User: A binder for the propanediol utilization protein PduU has to cover a surface where hydrophobic side chains lie among polar groups, and any polar group it buries needs a partner to replace water. Which side chains suit that job?

The target: MKPCGDRWWRDNGKTTDNGSHDSGIRAGKQVTLAHLIANPGKDLFKKLGLQDAVSAIGILTITPSEASIIACDIATKSGAVEIGFLDRFTGAVVLTGDVSAVEYALKQVTRTLGEMMQFTTCSITRT

The starting design, a 63-residue minibinder: SVDLIIEIIISSFSKEELKELIPEIEEVIEELEEEDQDDESIRNSLDFHKELLRRLKEAVANN

Backbone model:
Amino acid sequence: MKPCGDRWWRDNGKTTDNGSHDSGIRAGKQVTLAHLIANPGKDLFKKLGLQDAVSAIGILTITPSEASIIACDIATKSGAVEIGFLDRFTGAVVLTGDVSAVEYALKQVTRTLGEMMQFTTCSITRT
Amino acid sequence: SVDLIIEIIISSFSKEELKELIPEIEEVIEELEEEDQDDESIRNSLDFHKELLRRLKEAVANN
Repeated sequence: MKPCGDRWWRDNGKTTDNGSHDSGIRAGKQVTLAHLIANPGKDLFKKLGLQDAVSAIGILTITPSEASIIACDIATKSGAVEIGFLDRFTGAVVLTGDVSAVEYALKQVTRTLGEMMQFTTCSITRT
Repeated sequence: SVDLIIEIIISSFSKEELKELIPEIEEVIEELEEEDQDDESIRNSLDFHKELLRRLKEAVANN
């Protein structure tokens, strides 16, 4: 599994007097996990209180935690996904929908946060 | 809840993937600790990732 995207947080950064990192440009603005669960088990849907008959679950964890609200807006505007769970205090988001819709939504969230809001992003992992 | 989300994350990765995730989460924690701790969203993110890391290490160690 590849770590959360390429780390570009040092491209204009300047090390401090002992190699310490003093560029805070990317710290604290990250998609720290983006994961697709294709064909999740029925028990998982029940535990989450989610709609029956969906075929995929997407998980995002995002810092700072309040940015999860923005991610949900991006995801729901990207296509036919539902927000199964949002916890803006922890930055966790659960998406549900068809596999292709959830995958696309995860891609749009990571792309938009990375390109438009300067988040460090990560590769989407898949089960 | 936080506990349920962490359980879902852990259950969806293989043990090898969990091992690879640990250093990534450790780096996230280090970066968050460098941020303004008066910011509630930073503190919340830090608390979540610390608990995730604890659970990741526990899951890897229990096999």

Advisor: Every structure and outcome here is computed by a prediction model, with nothing measured in a lab. Each round changes the best binder so far, called the reference, and is judged against it.

User: The first round makes Ile8→Leu in the binder's first helix and Ser41→Gly in its third. The start has no reliable placement on PduU, so neither old residue has assignable contacts. True or false: the variant binds less tightly.

Advisor: False; it is predicted to bind far more tightly, and becomes the reference. Leu8 nestles against target Leu44, Leu48, Ile59 and Val94, while Gly41 forms a backbone-to-backbone hydrogen bond with target Ser65. Leucine may fit that hydrophobic patch better, and glycine may let the backbones approach, but their contributions cannot be separated.

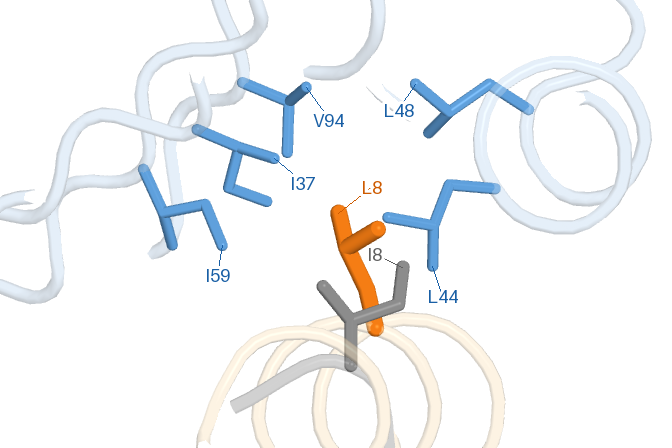
Ile8→Leu, with the old side chain gray, the new one orange, and target residues including Leu44, Leu48, Ile59 and Val94 blue. Only one of the repeated predictions is pictured each time, with dashes for its possible hydrogen bonds; the text goes by what most predictions agree on, which may be fewer bonds.

User: Binder Val2 grazes target Thr90, Ile9 meets target Leu33 and Ile59, Ser12 contacts target Ile37 and Thr127, and second-helix Leu32 rests on target Thr63. How does a variant with Val2→Ser, Ile9→Thr, Ser12→Gln and Leu32→Gln compare?

Advisor: Its predicted affinity falls far short of the reference, and no dependable bound arrangement remains. Making three hydrophobic residues polar plausibly weakens packing, though no single change can be blamed.

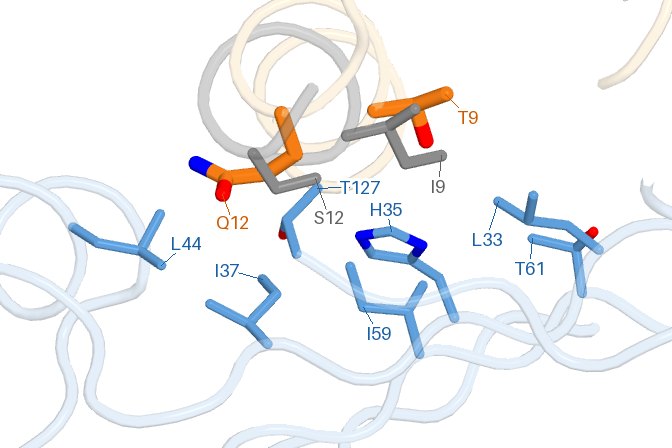
Ser12→Gln and Ile9→Thr, with target Leu33, Ile37, Ile59 and Thr127.

User: How do Ile5→Asp, Glu27→Trp, Glu34→Tyr and Ser45→His affect recognition? First-helix Ile5 lies against target Phe85 and Ala92. Third-helix Ser45 touches target Thr63 and hydrogen-bonds to the target's Ser65 backbone. Neither second-helix glutamate has a lasting contact.

Advisor: Predicted recognition suffers badly, leaving the binder's placement uncertain. Aspartate may bury a charge in a hydrophobic patch, and histidine may crowd the serine's site.

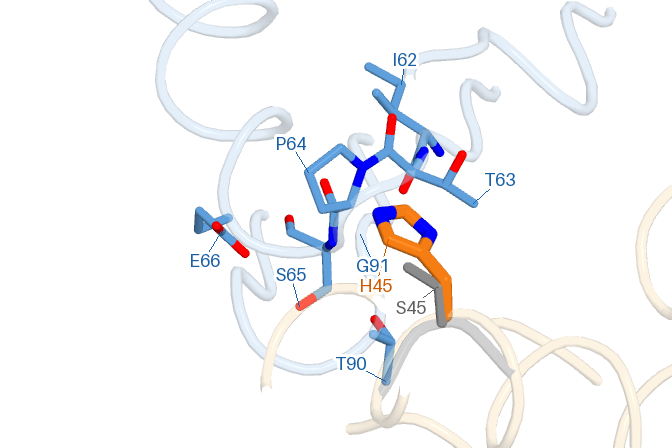
Ser45→His laid onto the earlier design's pose, with target Thr63, Pro64 and Ser65.

User: Would adopting Phe13→Thr, Glu24→Leu, Glu27→Trp and Ser45→Val improve the binder? Its loop residue Phe13 leans on target Leu33 and His35, Ser45 holds target Thr63 and Ser65, and both glutamates lack regular partners.

Advisor: No, this is a large predicted setback, with no convincing complex. Losing the aromatic ring and serine's hydroxyl could each matter, as could the second-helix changes.

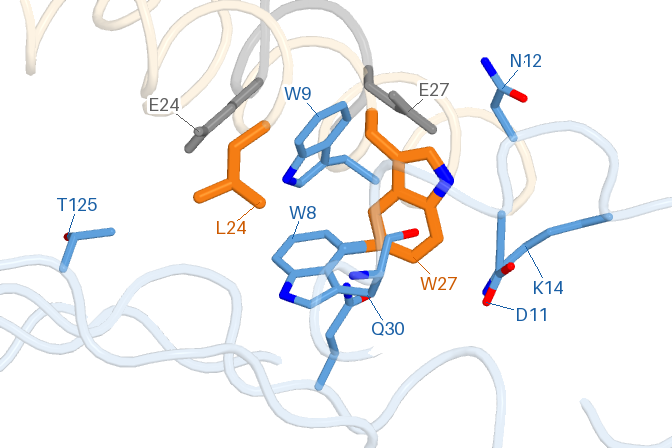
Glu27→Trp and Glu24→Leu, with target Trp8, Trp9 and Gln30.

User: Summarise the consequence of Phe13→Met alone, replacing the ring that meets target Leu33 and His35.

Advisor: Essentially unaltered binding is predicted, so the reference stays. Methionine keeps the His35 contact but not the one with Leu33, suggesting that an aromatic ring is dispensable here.

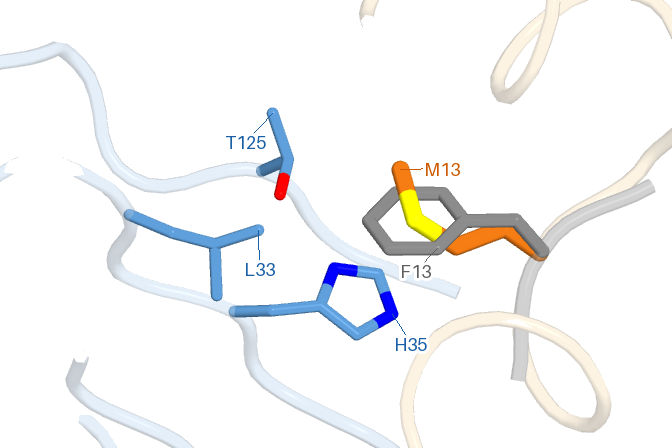
Phe13→Met, with target Leu33, His35 and Thr125.

User: Ser12, in the binder's first helix, touches target Ile37 and hydrogen-bonds to target Thr127. True or false: Ser12→Ala loosens binding.

Advisor: False; modelled binding is roughly equal, and serine stays. Alanine keeps both contacts. The hydrogen bond uses the binder's backbone, which probably explains why the hydroxyl is not missed.

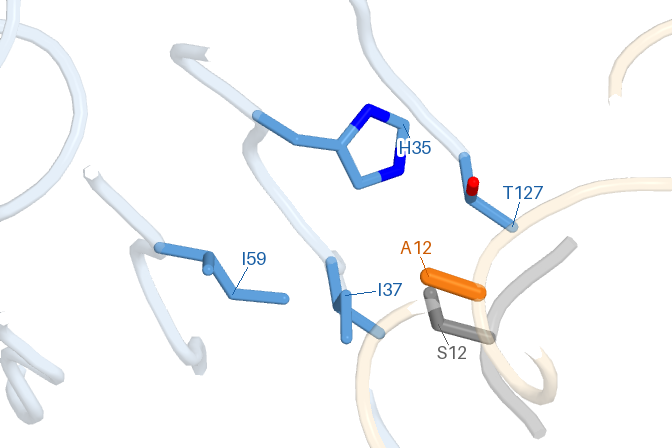
Ser12→Ala, with target Ile37 and Thr127.

User: Second-helix Glu17 brushes target Arg126 and Thr127. How does Glu17→Gln compare in affinity?

Advisor: It is predicted to outperform the reference and replaces it. Gln17 lightly touches the same pair, plus target His35 and Thr125. Such faint contacts explain little, though removing a negative charge near the target chain's terminal carboxylate may help.

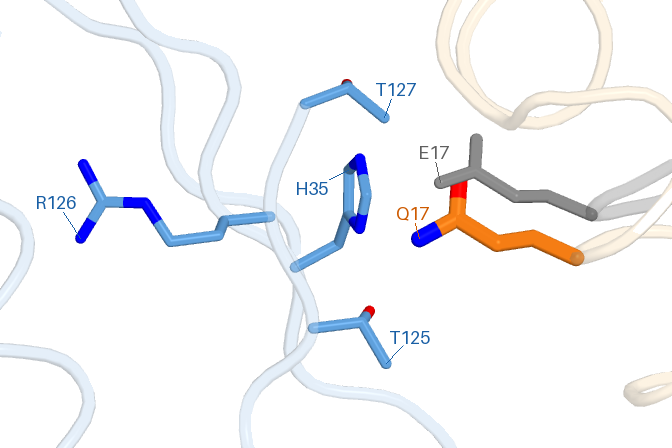
Glu17→Gln, with target His35, Thr125, Arg126 and Thr127.

User: What do Leu4→Glu and Asp39→Glu do to recognition? First-helix Leu4 rests against target Lys47 and Leu48, while binder loop residue Asp39 sits near the like charge of target Glu66.

Advisor: Recognition suffers in the prediction, so both are dropped. Glu4 only skims Lys47 and Leu48, and Glu39 has no persistent contact. The lost hydrophobic packing probably outweighs any relief from repulsion.

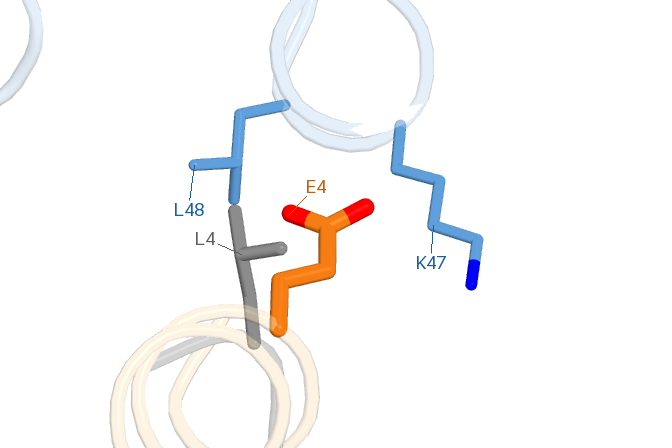
Leu4→Glu, with target Lys47 and Leu48.

User: Would switching to Ile5→Phe, Pro23→Met, Glu24→Leu and Glu34→Thr help? Binder Ile5 contacts target Phe85 and Ala92; the other three, in the second helix, have no consistent target partners.

Advisor: No, the computed result is a severe setback. Phe5 additionally reaches target Ile59, Thr61 and Val94, Leu24 grazes target Trp9 and Thr32, and binder Val2 settles onto target Thr90. However, binder Leu21 loses target Leu33. The larger ring may shift the binder despite touching more residues, although this round does not isolate it.

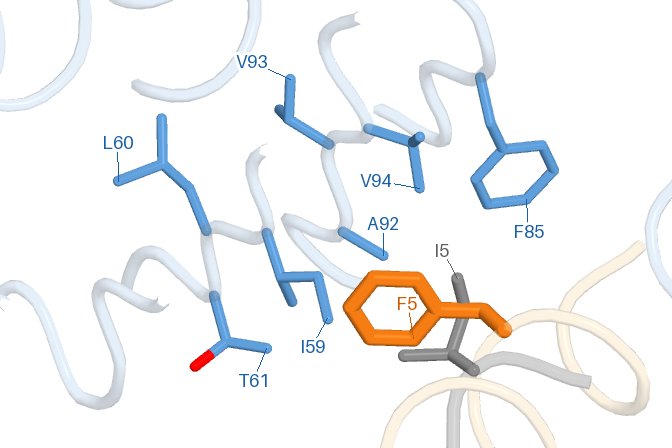
Ile5→Phe, with target Ile59, Thr61, Phe85, Ala92 and Val94.

User: Sum up Phe13→Leu with Glu35→Gln, both in binder loops. Phe13 covers target Leu33 and His35; Glu35 lies against target Ala27 and Gly28, hydrogen-bonding to the latter's backbone.

Advisor: Enhanced binding is predicted, and both changes carry forward. Leu13 keeps only His35, while Gln35 keeps its packing without the hydrogen bond. These contacts do not explain the gain.

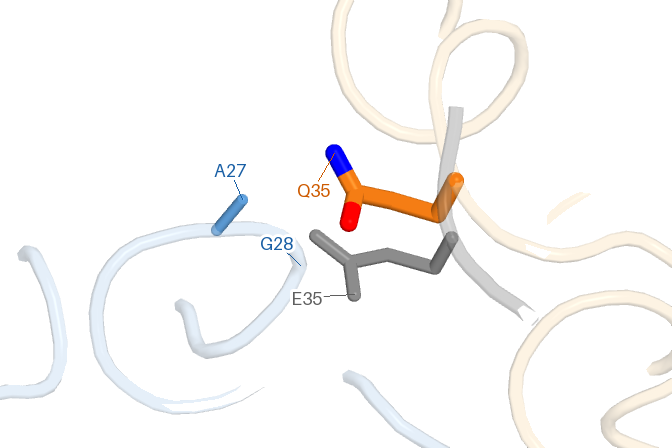
Glu35→Gln, with target Ala27 and Gly28.

User: Binder Leu13 now meets target His35, and Ser45 still engages target Thr63 and Ser65. True or false: Leu13→Met with Ser45→Gly binds less tightly.

Advisor: False; expected binding is about equal, and the reference stands. Met13 touches target Leu33 and His35, while Gly45 loses the hydrogen bond and scarcely reaches Thr63. Elsewhere, binder Ile9 gains target Ile59 and binder Asn44 hydrogen-bonds to target Ser65, possibly compensating.

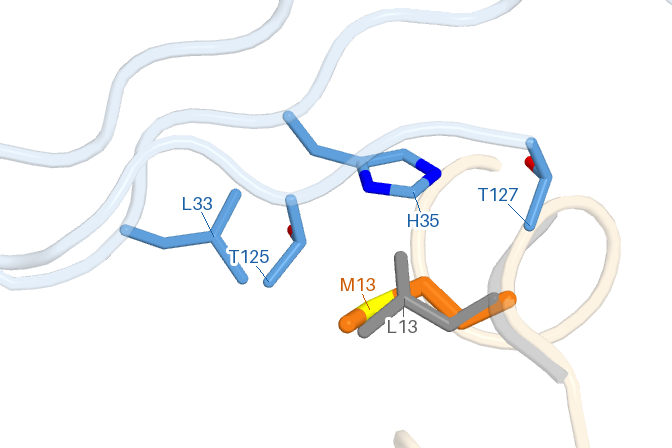
Leu13→Met, with target Leu33 and His35.

User: How does Leu8→Asn with Ser45→Gln measure up? Binder Leu8 sits among target Leu44, Leu48 and Ile59, and Ser45 is beside target Thr63 and Ser65.

Advisor: It falls far below the reference in predicted affinity, with no trustworthy docking. Asparagine's amide probably suits the hydrophobic patch poorly, and glutamine may be too long for serine's place. Either could be responsible.

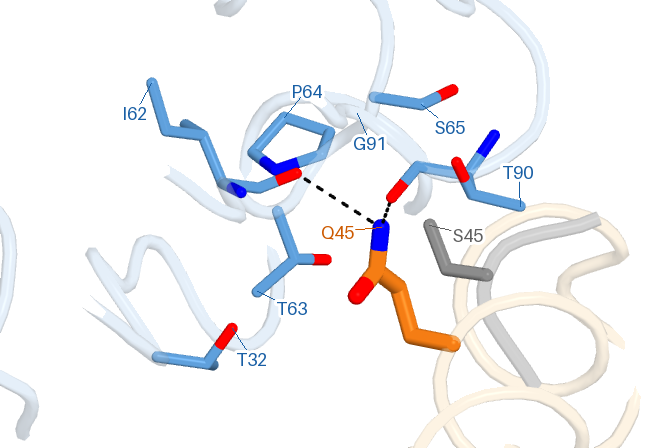
Ser45→Gln, with target Thr63, Pro64 and Ser65.

User: Third-helix Asn44 rests on target Phe89. What effect does Asn44→Tyr have on recognition?

Advisor: Modelled recognition suffers greatly, so asparagine stays. Tyr44 still meets Phe89, but binder Leu21 loses target Leu33 and binder Glu31 loses its packing against target Ala27. The bulky ring may nudge the binder out of position, costing contacts elsewhere.

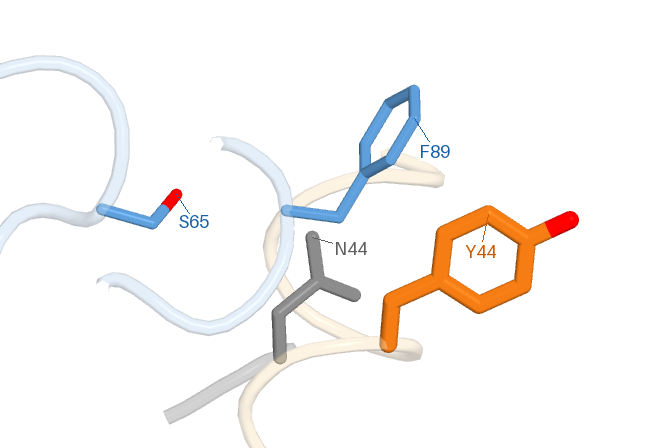
Asn44→Tyr, with target Ser65 and Phe89.

User: Would taking Val2→Ala, Leu4→Met, Ile10→Thr and Glu31→Asp improve the binder? In its first helix, Val2 grazes target Thr90, Leu4 contacts target Leu48, and Ile10 has no stable partner. Second-helix Glu31 touches target Ala27 and hydrogen-bonds to the target's Gly28 backbone.

Advisor: Yes, a predicted improvement, and all four enter the reference. Ala2 skims target Asp87 and Thr90, Met4 keeps Leu48, and Thr10 remains unengaged. Asp31 hydrogen-bonds to the backbones of both Ala27 and Gly28. The shorter acid may suit that loop better, but cannot take sole credit.

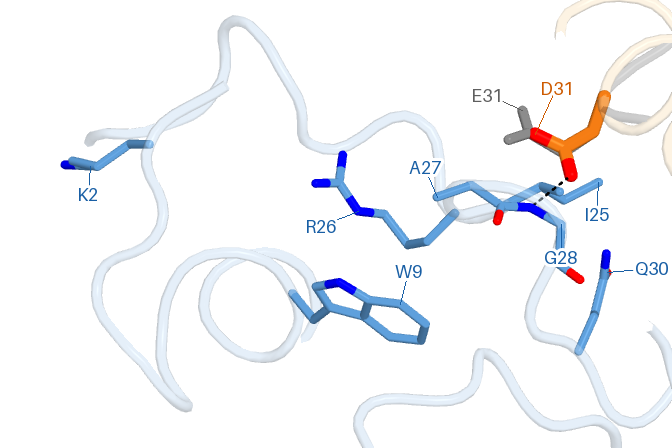
Glu31→Asp, with target Arg26, Ala27 and Gly28.

User: Summarise Ser45→Gly by itself, removing the side chain that contacts target Thr63 and Ser65.

Advisor: Predicted binding is practically unchanged, and serine is retained. Gly45 only brushes Thr63, but binder Leu32 and Ile42 close onto target Gly28, and binder Asn44 again bonds to target Ser65. Neighbours seem able to cover the loss.

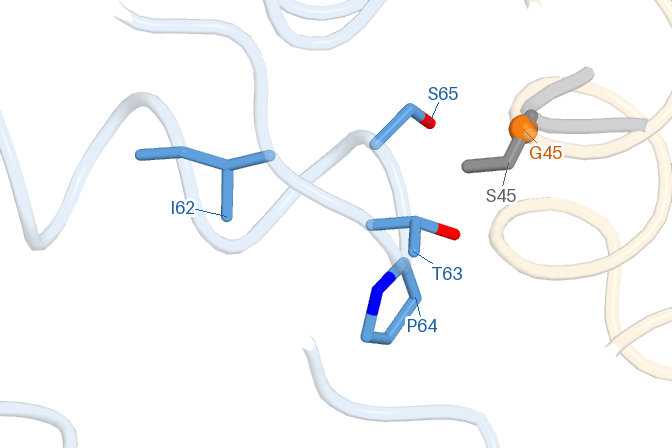
Ser45→Gly, with target Thr63, Pro64 and Ser65.

User: Third-helix Ile42 makes only glancing contact with target Gly28 and Pro64. True or false: Ile42→Val weakens binding.

Advisor: True, it is predicted to bind less tightly and is set aside. Val42 has no sustained target contact, and binder Gly41 loses its backbone hydrogen bond with target Ser65. Isoleucine's extra carbon may help position its neighbour.

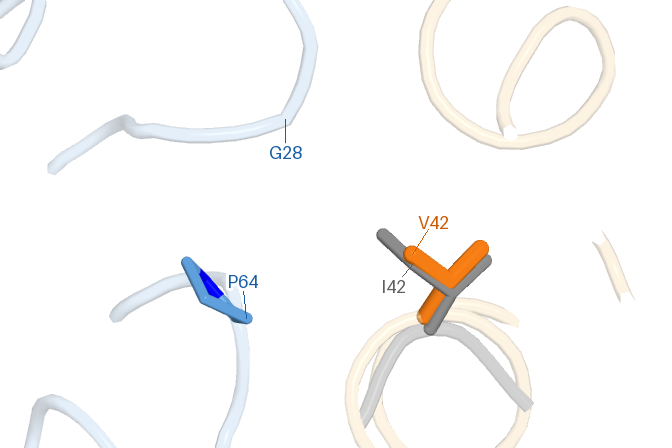
Ile42→Val, with target Gly28 and Pro64.

User: How does Ser11→Glu with Asn44→Gly compare? First-helix Ser11 has no regular target contact, and Asn44 now lightly touches target Ser65 and Phe89.

Advisor: It closely matches the reference in computed affinity, so neither change is kept. Glu11 forms a salt bridge with target Lys47, and Gly44 grazes Phe89. The bridge may gain little over contact with water, or the changes may offset each other.

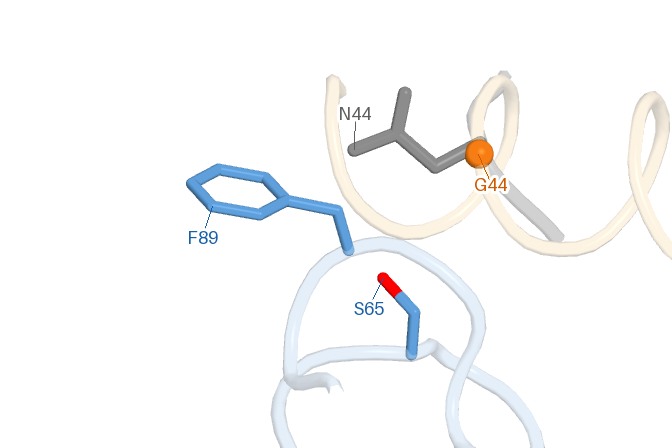
Asn44→Gly, with target Ser65 and Phe89.

User: Which design comes out best overall?

Advisor: The reference from round fourteen, which has a confidently modelled interface and is predicted to bind far better than the start. It carries Val2→Ala, Leu4→Met, Ile8→Leu, Ile10→Thr, Phe13→Leu, Glu17→Gln, Glu31→Asp, Glu35→Gln and Ser41→Gly.

Its sequence: SADMIIELITSSLSKEQLKELIPEIEEVIEDLEEQDQDDEGIRNSLDFHKELLRRLKEAVANN

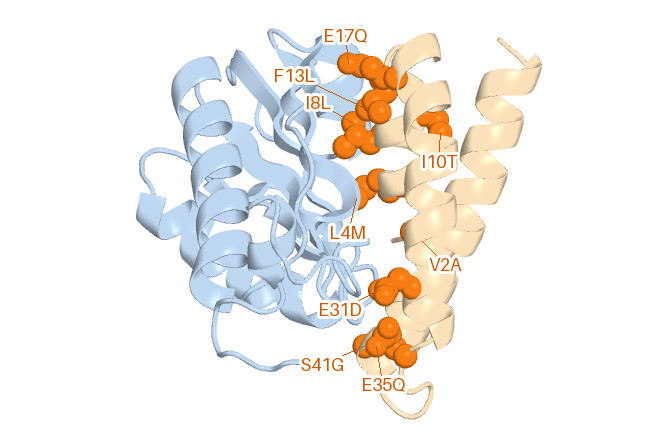
The whole final complex, with the target pale blue, the binder pale orange and side chains that differ from the start as orange spheres.

User: What does this target want from a binder?

Advisor: The predictions favor a hydrophobic face on the first helix: methionine or leucine at 4 against target Leu48, Ile5 against target Phe85 and Ala92, Leu8 among target Leu44, Leu48 and Ile59, and Ile9 against target Leu33 and Ile59. Position 12 accepts serine or alanine, and 13 suits leucine or methionine beside target His35.

Further along, they favor neutral Gln17, which in the final model bonds to the target's Arg126 backbone. Asp31 and Gln35, each adopted alongside other changes, engage target Ala27 and Gly28. Binder Leu21, Val28, Leu32, Phe48 and His49 add packing across target Thr32, Leu33, Thr61, Thr63 and Thr90. Near target Ser65, small residues fare best: Gly41, apparently supported by Ile42, asparagine or glycine at 44, and serine or glycine at 45.

The clearest things to avoid are tyrosine at 44 and trimming Ile42 to valine. Polar replacements on the hydrophobic face, phenylalanine at 5 and larger residues at 45 also look unfavorable, though that evidence comes only from combined changes.